# Fitting a nanobody to a corrinoid adenosyltransferase

How does a binder cover a surface where acids, bases and greasy side chains sit close together? This site on a corrinoid adenosyltransferase from a Bacteroidales bacterium poses that problem. Burying nonpolar groups is generally favorable, but taking water away from a charge has a cost that new partners must repay.

Target sequence: MTKIYTKTGDKGTSGLIGGTRVSKDDIRLDAYGSLDELNAILGLVISELHDKHDAEYVQLIQHQLFRLGSSLATDKTVKDPHFKEPVTEDRLLRMEQEIDDLLSKLPEQDRFILPGGNKSASLCHVARTVCRRAERLTVKVSKIHDVDEGIIVYLNRLSDYLYCLARKACLFDSQEIFWDPAK

Starting nanobody (VHH): QVQLQESGGGLVQAGGSLRLSCAASGGTRFIKSMGWFRQAPGKEREFVAASSRILRIRYYADSVRGRFTISRDNAKNTVYLEMNSLKPEDTAVYYCAASDDEIIDFRNPELVEFWGQGTQVTVSS

Co-folded model of the target and the binder:
Amino acid sequence: MTKIYTKTGDKGTSGLIGGTRVSKDDIRLDAYGSLDELNAILGLVISELHDKHDAEYVQLIQHQLFRLGSSLATDKTVKDPHFKEPVTEDRLLRMEQEIDDLLSKLPEQDRFILPGGNKSASLCHVARTVCRRAERLTVKVSKIHDVDEGIIVYLNRLSDYLYCLARKACLFDSQEIFWDPAK
Amino acid sequence: QVQLQESGGGLVQAGGSLRLSCAASGGTRFIKSMGWFRQAPGKEREFVAASSRILRIRYYADSVRGRFTISRDNAKNTVYLEMNSLKPEDTAVYYCAASDDEIIDFRNPELVEFWGQGTQVTVSS
């Protein structure tokens, strides 16, 4: 694969995978950059998680996000014989299973929760909101360019997983703070 | 385009029960929250209950808490409202509502993205 960055980036342009030059503000690079940001935030999340299973799974998500970013940064108008499906069905099903497992152990929620409670939960919520922005940017890309629809589904599900993880992280050593609409 | 179809309305005696259903179709993969509003003649449309798809957050207007139960069948993209101990003041057109956000306060109807056509519930004294 061709390197994404070259010295020509100093002129406000960047290369896609496949060599095509685009403006640095190209919407595909915005979506790619948002996944890169999300992945960096997941590194912070891992550093604050207390459950080894969760930390290991979030690290697997980091590997998957790298594949999603590569797919978004690929110029699909240039043939790439090594292109592979960025999201497999088993990876989506695994995430759904992790969500179900988390929800089975979490107390029922009947009020809005303020994001926060402790550092671990707060970082999960930051990751969640960045994930939602990455999804919106990817949808914008999909209106103009060919985007594997599995990417959007994966990001959509990932924001739900991060919400559940934030709740678990909060309850490790804190209490959830409910939104009071009177305030 | 997302479409919401309500069913289950009708006439019932005070103290009775009804179950409303709302089925979503078209573009439903990203619908996350679904809920119910109602509008009595001469009044503004008011929130009744809402439920999120994945996170299973459920919340109710104070006037129906303890009497109404919202539930959801994600496989069918359908939300249900079990209405018990019905009162004449529950008489209204009940509207299905939906949003692409798990965490949205439906008490503000301007945040609702999709509306159904409504189903009449009449509670006689």

All structures and binding changes here are computed predictions, with nothing measured in the lab. Numbering is sequential along each chain and follows no antibody scheme. Each step makes substitutions in the binding loops (CDRs) of the reference, the best design so far, which is initially the starting nanobody.

## CDR1 and CDR2 against the target's helices and loop

Q: What's the predicted binding outcome of K32->I with R58->F?

A: A large reduction, so both are dropped. In the reference, CDR1's K32 forms a salt bridge with target D160, though it lies near the like-charged target R132. CDR2's R58 pairs with target E108 and makes a backbone hydrogen bond to target Q109. The variant cannot be placed reliably, so neither substitution can be singled out.

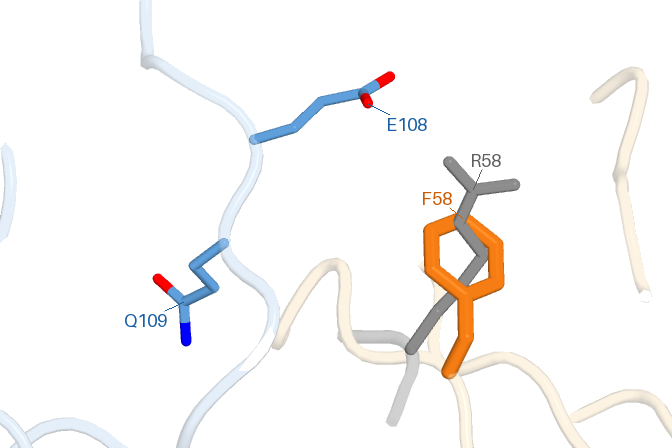
R58->F beside target E108 and Q109, with the old side chain gray, the new one orange and target residues blue. Here and below, any dashes link polar atoms that lie close in one sampled model; the discussion ignores those that don't recur across predictions.

Q: Is F30->L with I57->N neutral as far as predicted binding goes?

A: Yes, about neutral, and the reference stays. The smaller L30 loses the ring's contact with target I152, while polar N57 rests against target Q109 as isoleucine does. Binder K32 gains hydrogen bonds to target N156 and S159, which may offset the loss.

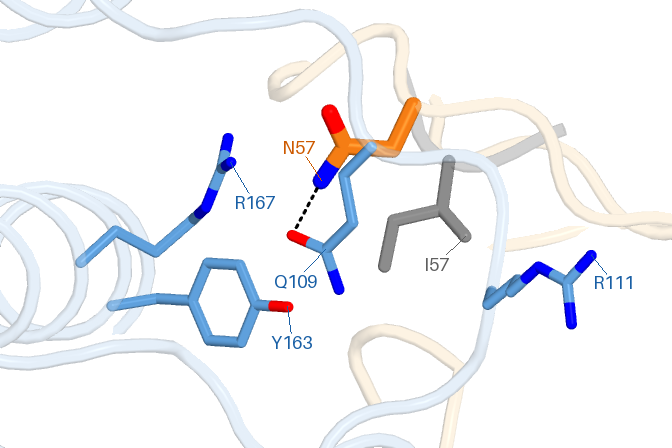
I57->N with target Q109, R111, Y163 and R167.

Q: True or false: relative to the reference, R53->Y with I57->Y is predicted to favor binding.

A: False; predicted binding is about the same, and neither is kept. Binder position 53 trades an awkward approach to positive target R157 for a hydrogen bond to target D100 and contact with target L103. Y57 lies along target D110, R111 and F112. However, the binder shifts and loses its backbone bond to target Q109, so gains and losses plausibly cancel.

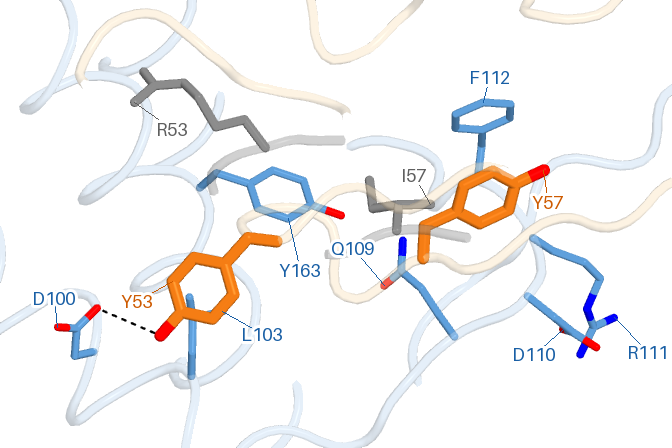
R53->Y and I57->Y among target residues including D100, L103, Q109 and F112.

Q: What is your best estimate: does R58->P strengthen, weaken or preserve binding?

A: It weakens binding greatly, by this prediction, and is discarded. No reliable arrangement emerges to replace the one linking R58 to target E108 and Q109. Proline lacks an amide hydrogen and restricts the backbone, so it may distort this stretch of CDR2.

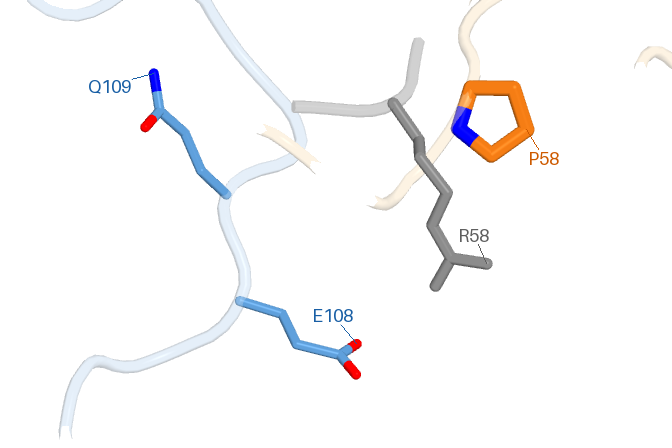
R58->P with target E108 and Q109.

Q: Would R58->T make the binder better?

A: Probably not; predicted binding looks unchanged, and the reference stands. T58 only grazes target Q109 and D110, giving up both the salt bridge and the backbone bond. Neither seems essential here, which suggests that proline's harm goes beyond removing them.

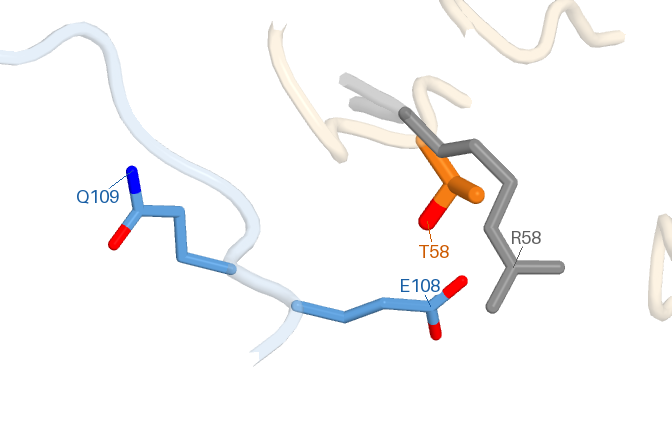
R58->T with target E108 and Q109.

## CDR3 and CDR2 around the target's aromatic residues

Q: What's the predicted outcome of the CDR3 substitutions D100->N and I103->L?

A: A large improvement, and this becomes the reference. The local contacts hardly explain it. Binder D100 only brushes target R132, and N100 has no stable partner. I103 sits against target F112 and Y163, which L103 touches more lightly. Removing a poorly paired charge may help, as may binder R29's new backbone hydrogen bond to target R157, but the credit cannot be divided.

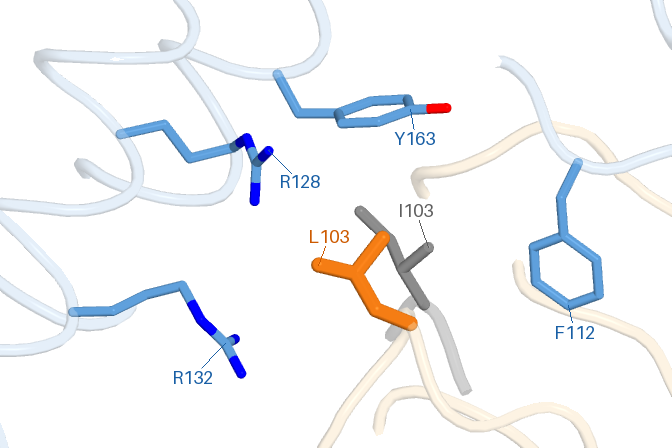
I103->L with target F112, R128, R132 and Y163.

Q: Is R58->N with R107->L a neutral change for binding?

A: No, it's predicted to be detrimental, and both arginines stay. N58 holds the backbone bond to target Q109 but loses the salt bridge to target E108. In CDR3, R107 skims target F112 and W179, whereas L107 finds no lasting contact. Since threonine is tolerated at 58, the lost salt bridge alone is an unlikely explanation.

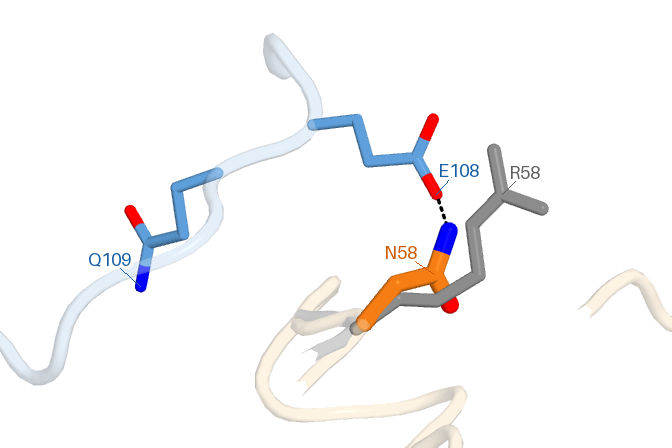
R58->N with target E108 and Q109.

Q: True or false: I104->H in CDR3 is expected to favor binding.

A: False; it is predicted to disfavor binding and is not kept. Both side chains make only glancing contact with target F112, which explains little. The cost may be indirect, as binder R29 loses its backbone bond to target R157 and binder R53 loses a salt bridge to target D100.

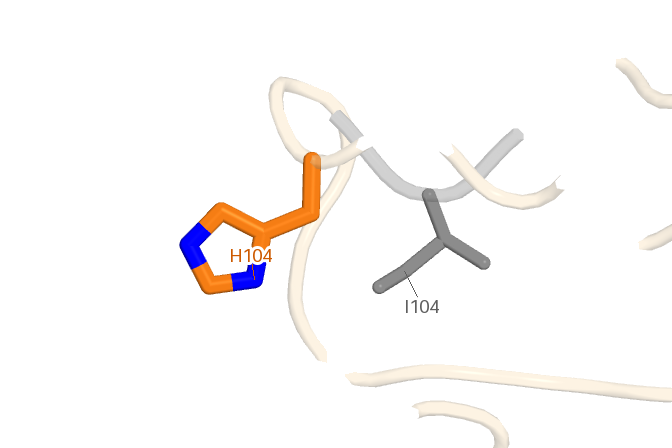
I104->H, with no target residue close enough to be drawn.

Q: By your best estimate, does L55->Y with L103->K strengthen, weaken or preserve binding?

A: It weakens predicted binding, so both leucines remain. In CDR2, Y55 keeps leucine's contacts with target F112 and Y163 and its backbone bond to target Q109. K103 brings a positive charge near target R132, where leucine is neutral, and the binder shifts. Repulsion is a plausible cause, though this step does not isolate it.

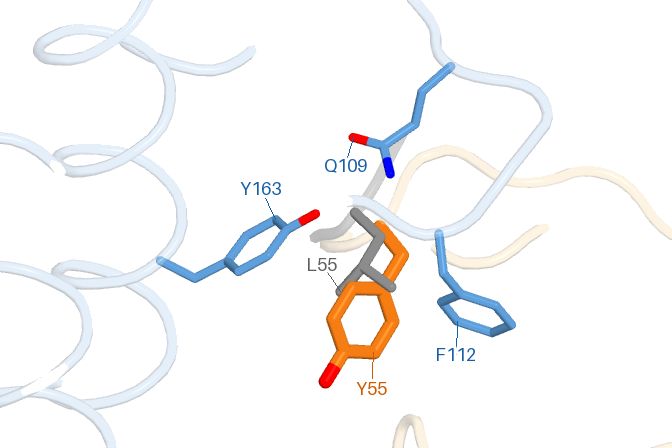
L55->Y with target Q109, F112 and Y163.

Q: Would I57->V with R107->F make the binder better?

A: Probably not; the prediction is far worse, and the pair is dropped. I57 lies along target Q109 through F112, while the shorter valine scarcely reaches Q109. F107 meets target F112 more fully than arginine does, but that may not repay the packing lost in CDR2.

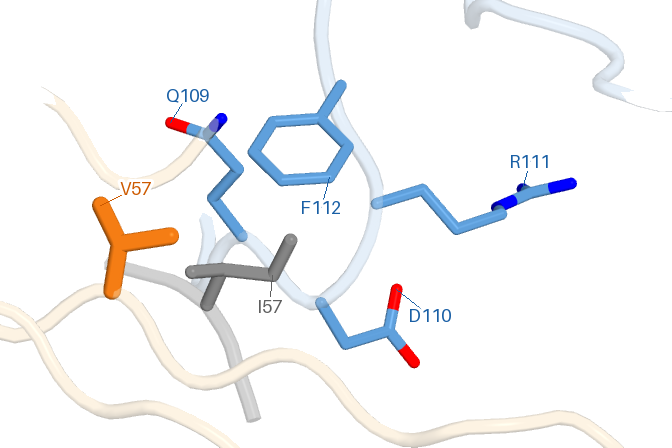
I57->V with target Q109, D110, R111 and F112.

## The helical face of the target

Q: What's the predicted binding outcome of F30->I in CDR1?

A: A large reduction, so the reference is unchanged. F30 covers target I152, V153 and N156, whereas I30 contacts target R157 instead. Binder R29 loses its backbone bond, and binder R53 loses target D100 and L103. In this design, the smaller, branched side chain seems to unsettle contacts well beyond its own.

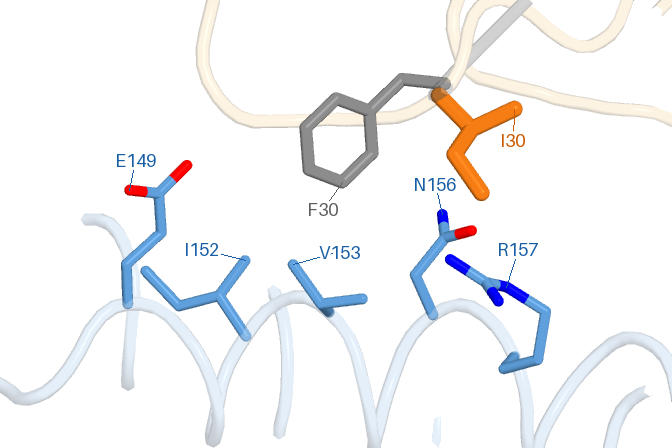
F30->I with target E149, I152, V153, N156 and R157.

Q: Is D101->V in CDR3 neutral as far as binding goes?

A: No, it's predicted to be beneficial, and it joins the reference. Aspartate forms a salt bridge with target R132, which valine merely brushes. The binder shifts, its R29 pairing with target E89 and its F30 making a backbone hydrogen bond to target N156. The new seating may be worth more than the old charge pair.

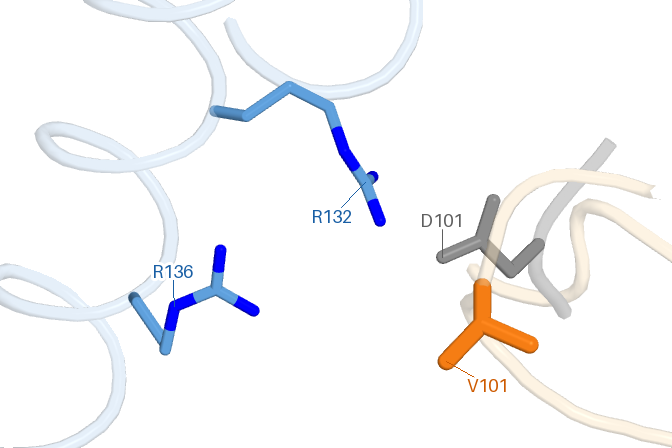
D101->V with target R132 and R136.

Q: True or false: I54->E with R58->S is predicted to favor binding.

A: False; this CDR2 pair is expected to disfavor binding and is set aside. I54 nestles against target I99, R157 and D160. E54 loses the I99 contact and puts an acid beside target D160, probably a poor match. S58 also gives up the links to target E108 and Q109, so either substitution may contribute.

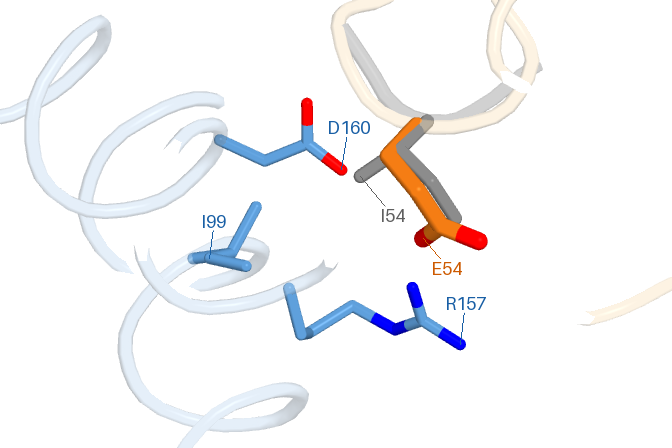
I54->E with target I99, R157 and D160.

## Contacts across all three CDRs

Q: Would you estimate that I104->H with R107->V strengthens, weakens or preserves binding?

A: It roughly preserves binding, by this prediction, and the reference stays. Binder I104 and R107 now both lie against target F112 and W179, and their replacements retain only F112. These W179 contacts thus appear dispensable. Histidine's earlier penalty is not evident with this reference and this partner substitution.

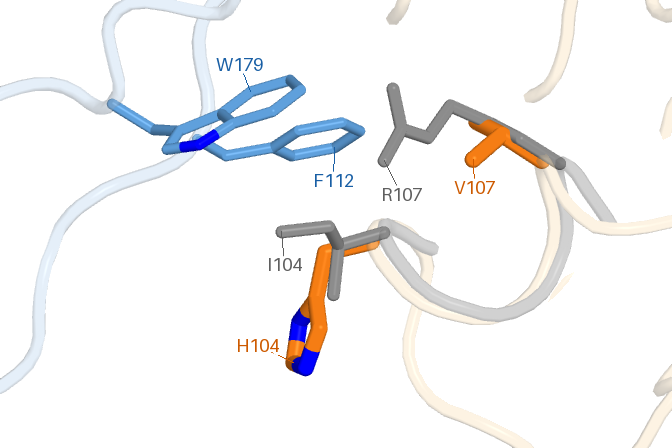
I104->H and R107->V with target F112 and W179.

Q: Would F30->I with R58->T make the binder better?

A: Probably, yes; predicted binding improves, and both enter the reference. I30 gives up target E149 and I152, keeps target V153 and the backbone bond to target N156, and adds packing on N156. T58 loses the salt bridge but retains the backbone bond to target Q109. Neither substitution helps alone in earlier designs, so their pairing, or the shift accompanying V101, may make the difference.

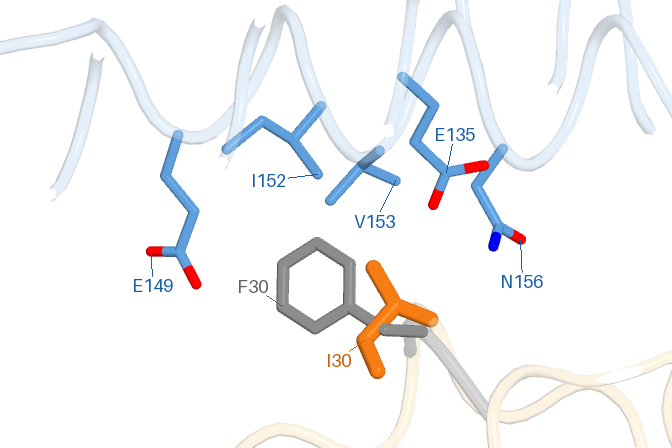
F30->I with target E135, E149, I152, V153 and N156.

Q: What's the predicted outcome of L55->F with Y59->R in CDR2?

A: A large reduction, and neither is kept. L55 contacts target D160 and Y163, while F55 contacts target F112 and Y163. R59 still meets target F112, as tyrosine does. Nearby, binder I54 loses target I99 and R157, and binder R56 loses its salt bridge to target D100, suggesting that the pair unseats the loop.

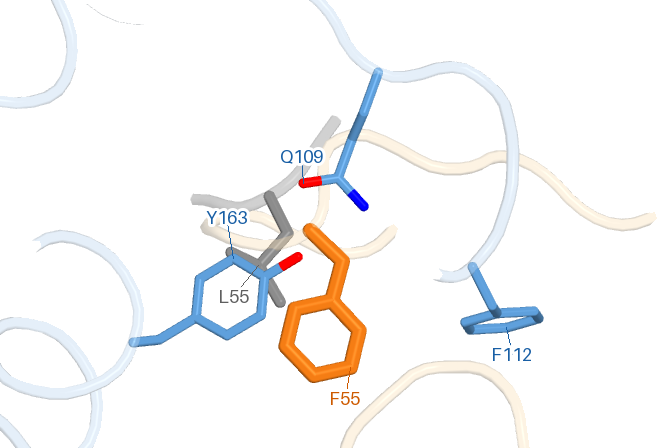
L55->F with target Q109, F112 and Y163, the old binder laid onto the new pose.

Q: Is L55->R with Y59->G a neutral change for binding?

A: No, it's predicted to be highly detrimental and is discarded. Neither new residue holds a stable contact, so leucine's packing on target D160 and Y163 and tyrosine's on target F112 disappear. A charge may suit leucine's place poorly, and glycine has no side chain to replace a ring.

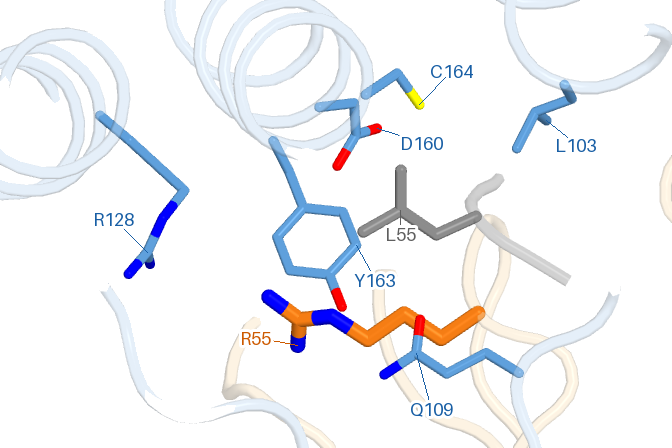
L55->R among target residues including L103, R128, D160 and Y163.

Q: True or false: I54->L with R56->W is expected to favor binding.

A: False; predicted binding is far worse, and the reference holds. Of isoleucine's partners, target I99, R157 and D160, L54 keeps only D160. R56 pairs with target D100 and leans on target L103, whereas W56 just skims target Q109. Binder T58 also loses its backbone bond. Altered branching, lost charge and added bulk could all matter.

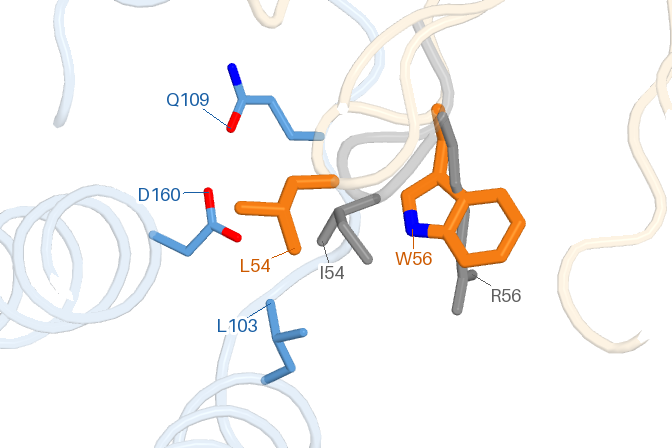
I54->L and R56->W with target L103, Q109 and D160, the old binder laid onto the new pose.

## The whole interface

The best design carries F30->I, R58->T, D100->N, D101->V and I103->L. Its predicted binding is far better than the starting nanobody's, and its interface is modelled with confidence.

Final sequence: QVQLQESGGGLVQAGGSLRLSCAASGGTRIIKSMGWFRQAPGKEREFVAASSRILRITYYADSVRGRFTISRDNAKNTVYLEMNSLKPEDTAVYYCAASNVELIDFRNPELVEFWGQGTQVTVSS

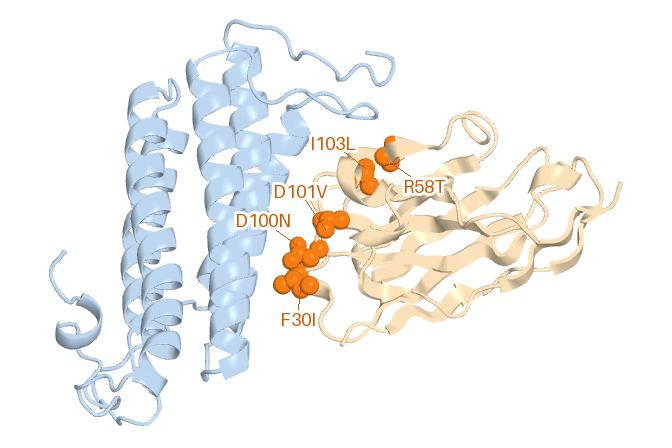
The final complex, with the target pale blue, the binder pale orange and side chains that differ from the start as orange spheres.

In CDR1, the predictions favor a design with positive side chains facing acids: R29 at target E89 and K32 at target D160. A hydrophobic residue at binder position 30 covers target V153 and N156, though its best shape depends on the rest of the design.

In CDR2, they favor aliphatic I54, L55 and I57 across target I99, D160, Y163 and Q109, with R56 reaching target D100 and aromatic Y59 on target F112. That evidence comes from paired substitutions, so it supports the set more than any single member. Position 58 contributes through its backbone, and threonine suffices.

In CDR3, they favor less negative charge. Neutral N100 hydrogen-bonds to target R132, E135 and N156, valine occupies 101, and E102 supplies the salt bridge to target R132. Binder L103, I104 and R107 gather on target F112.

The predictions argue against proline at binder position 58 and, less directly, against new charges at 54, 55 or 103 and substitutions that strip away CDR2's packing. They also favor judging each substitution in its current setting, since its effect can change when the binder shifts.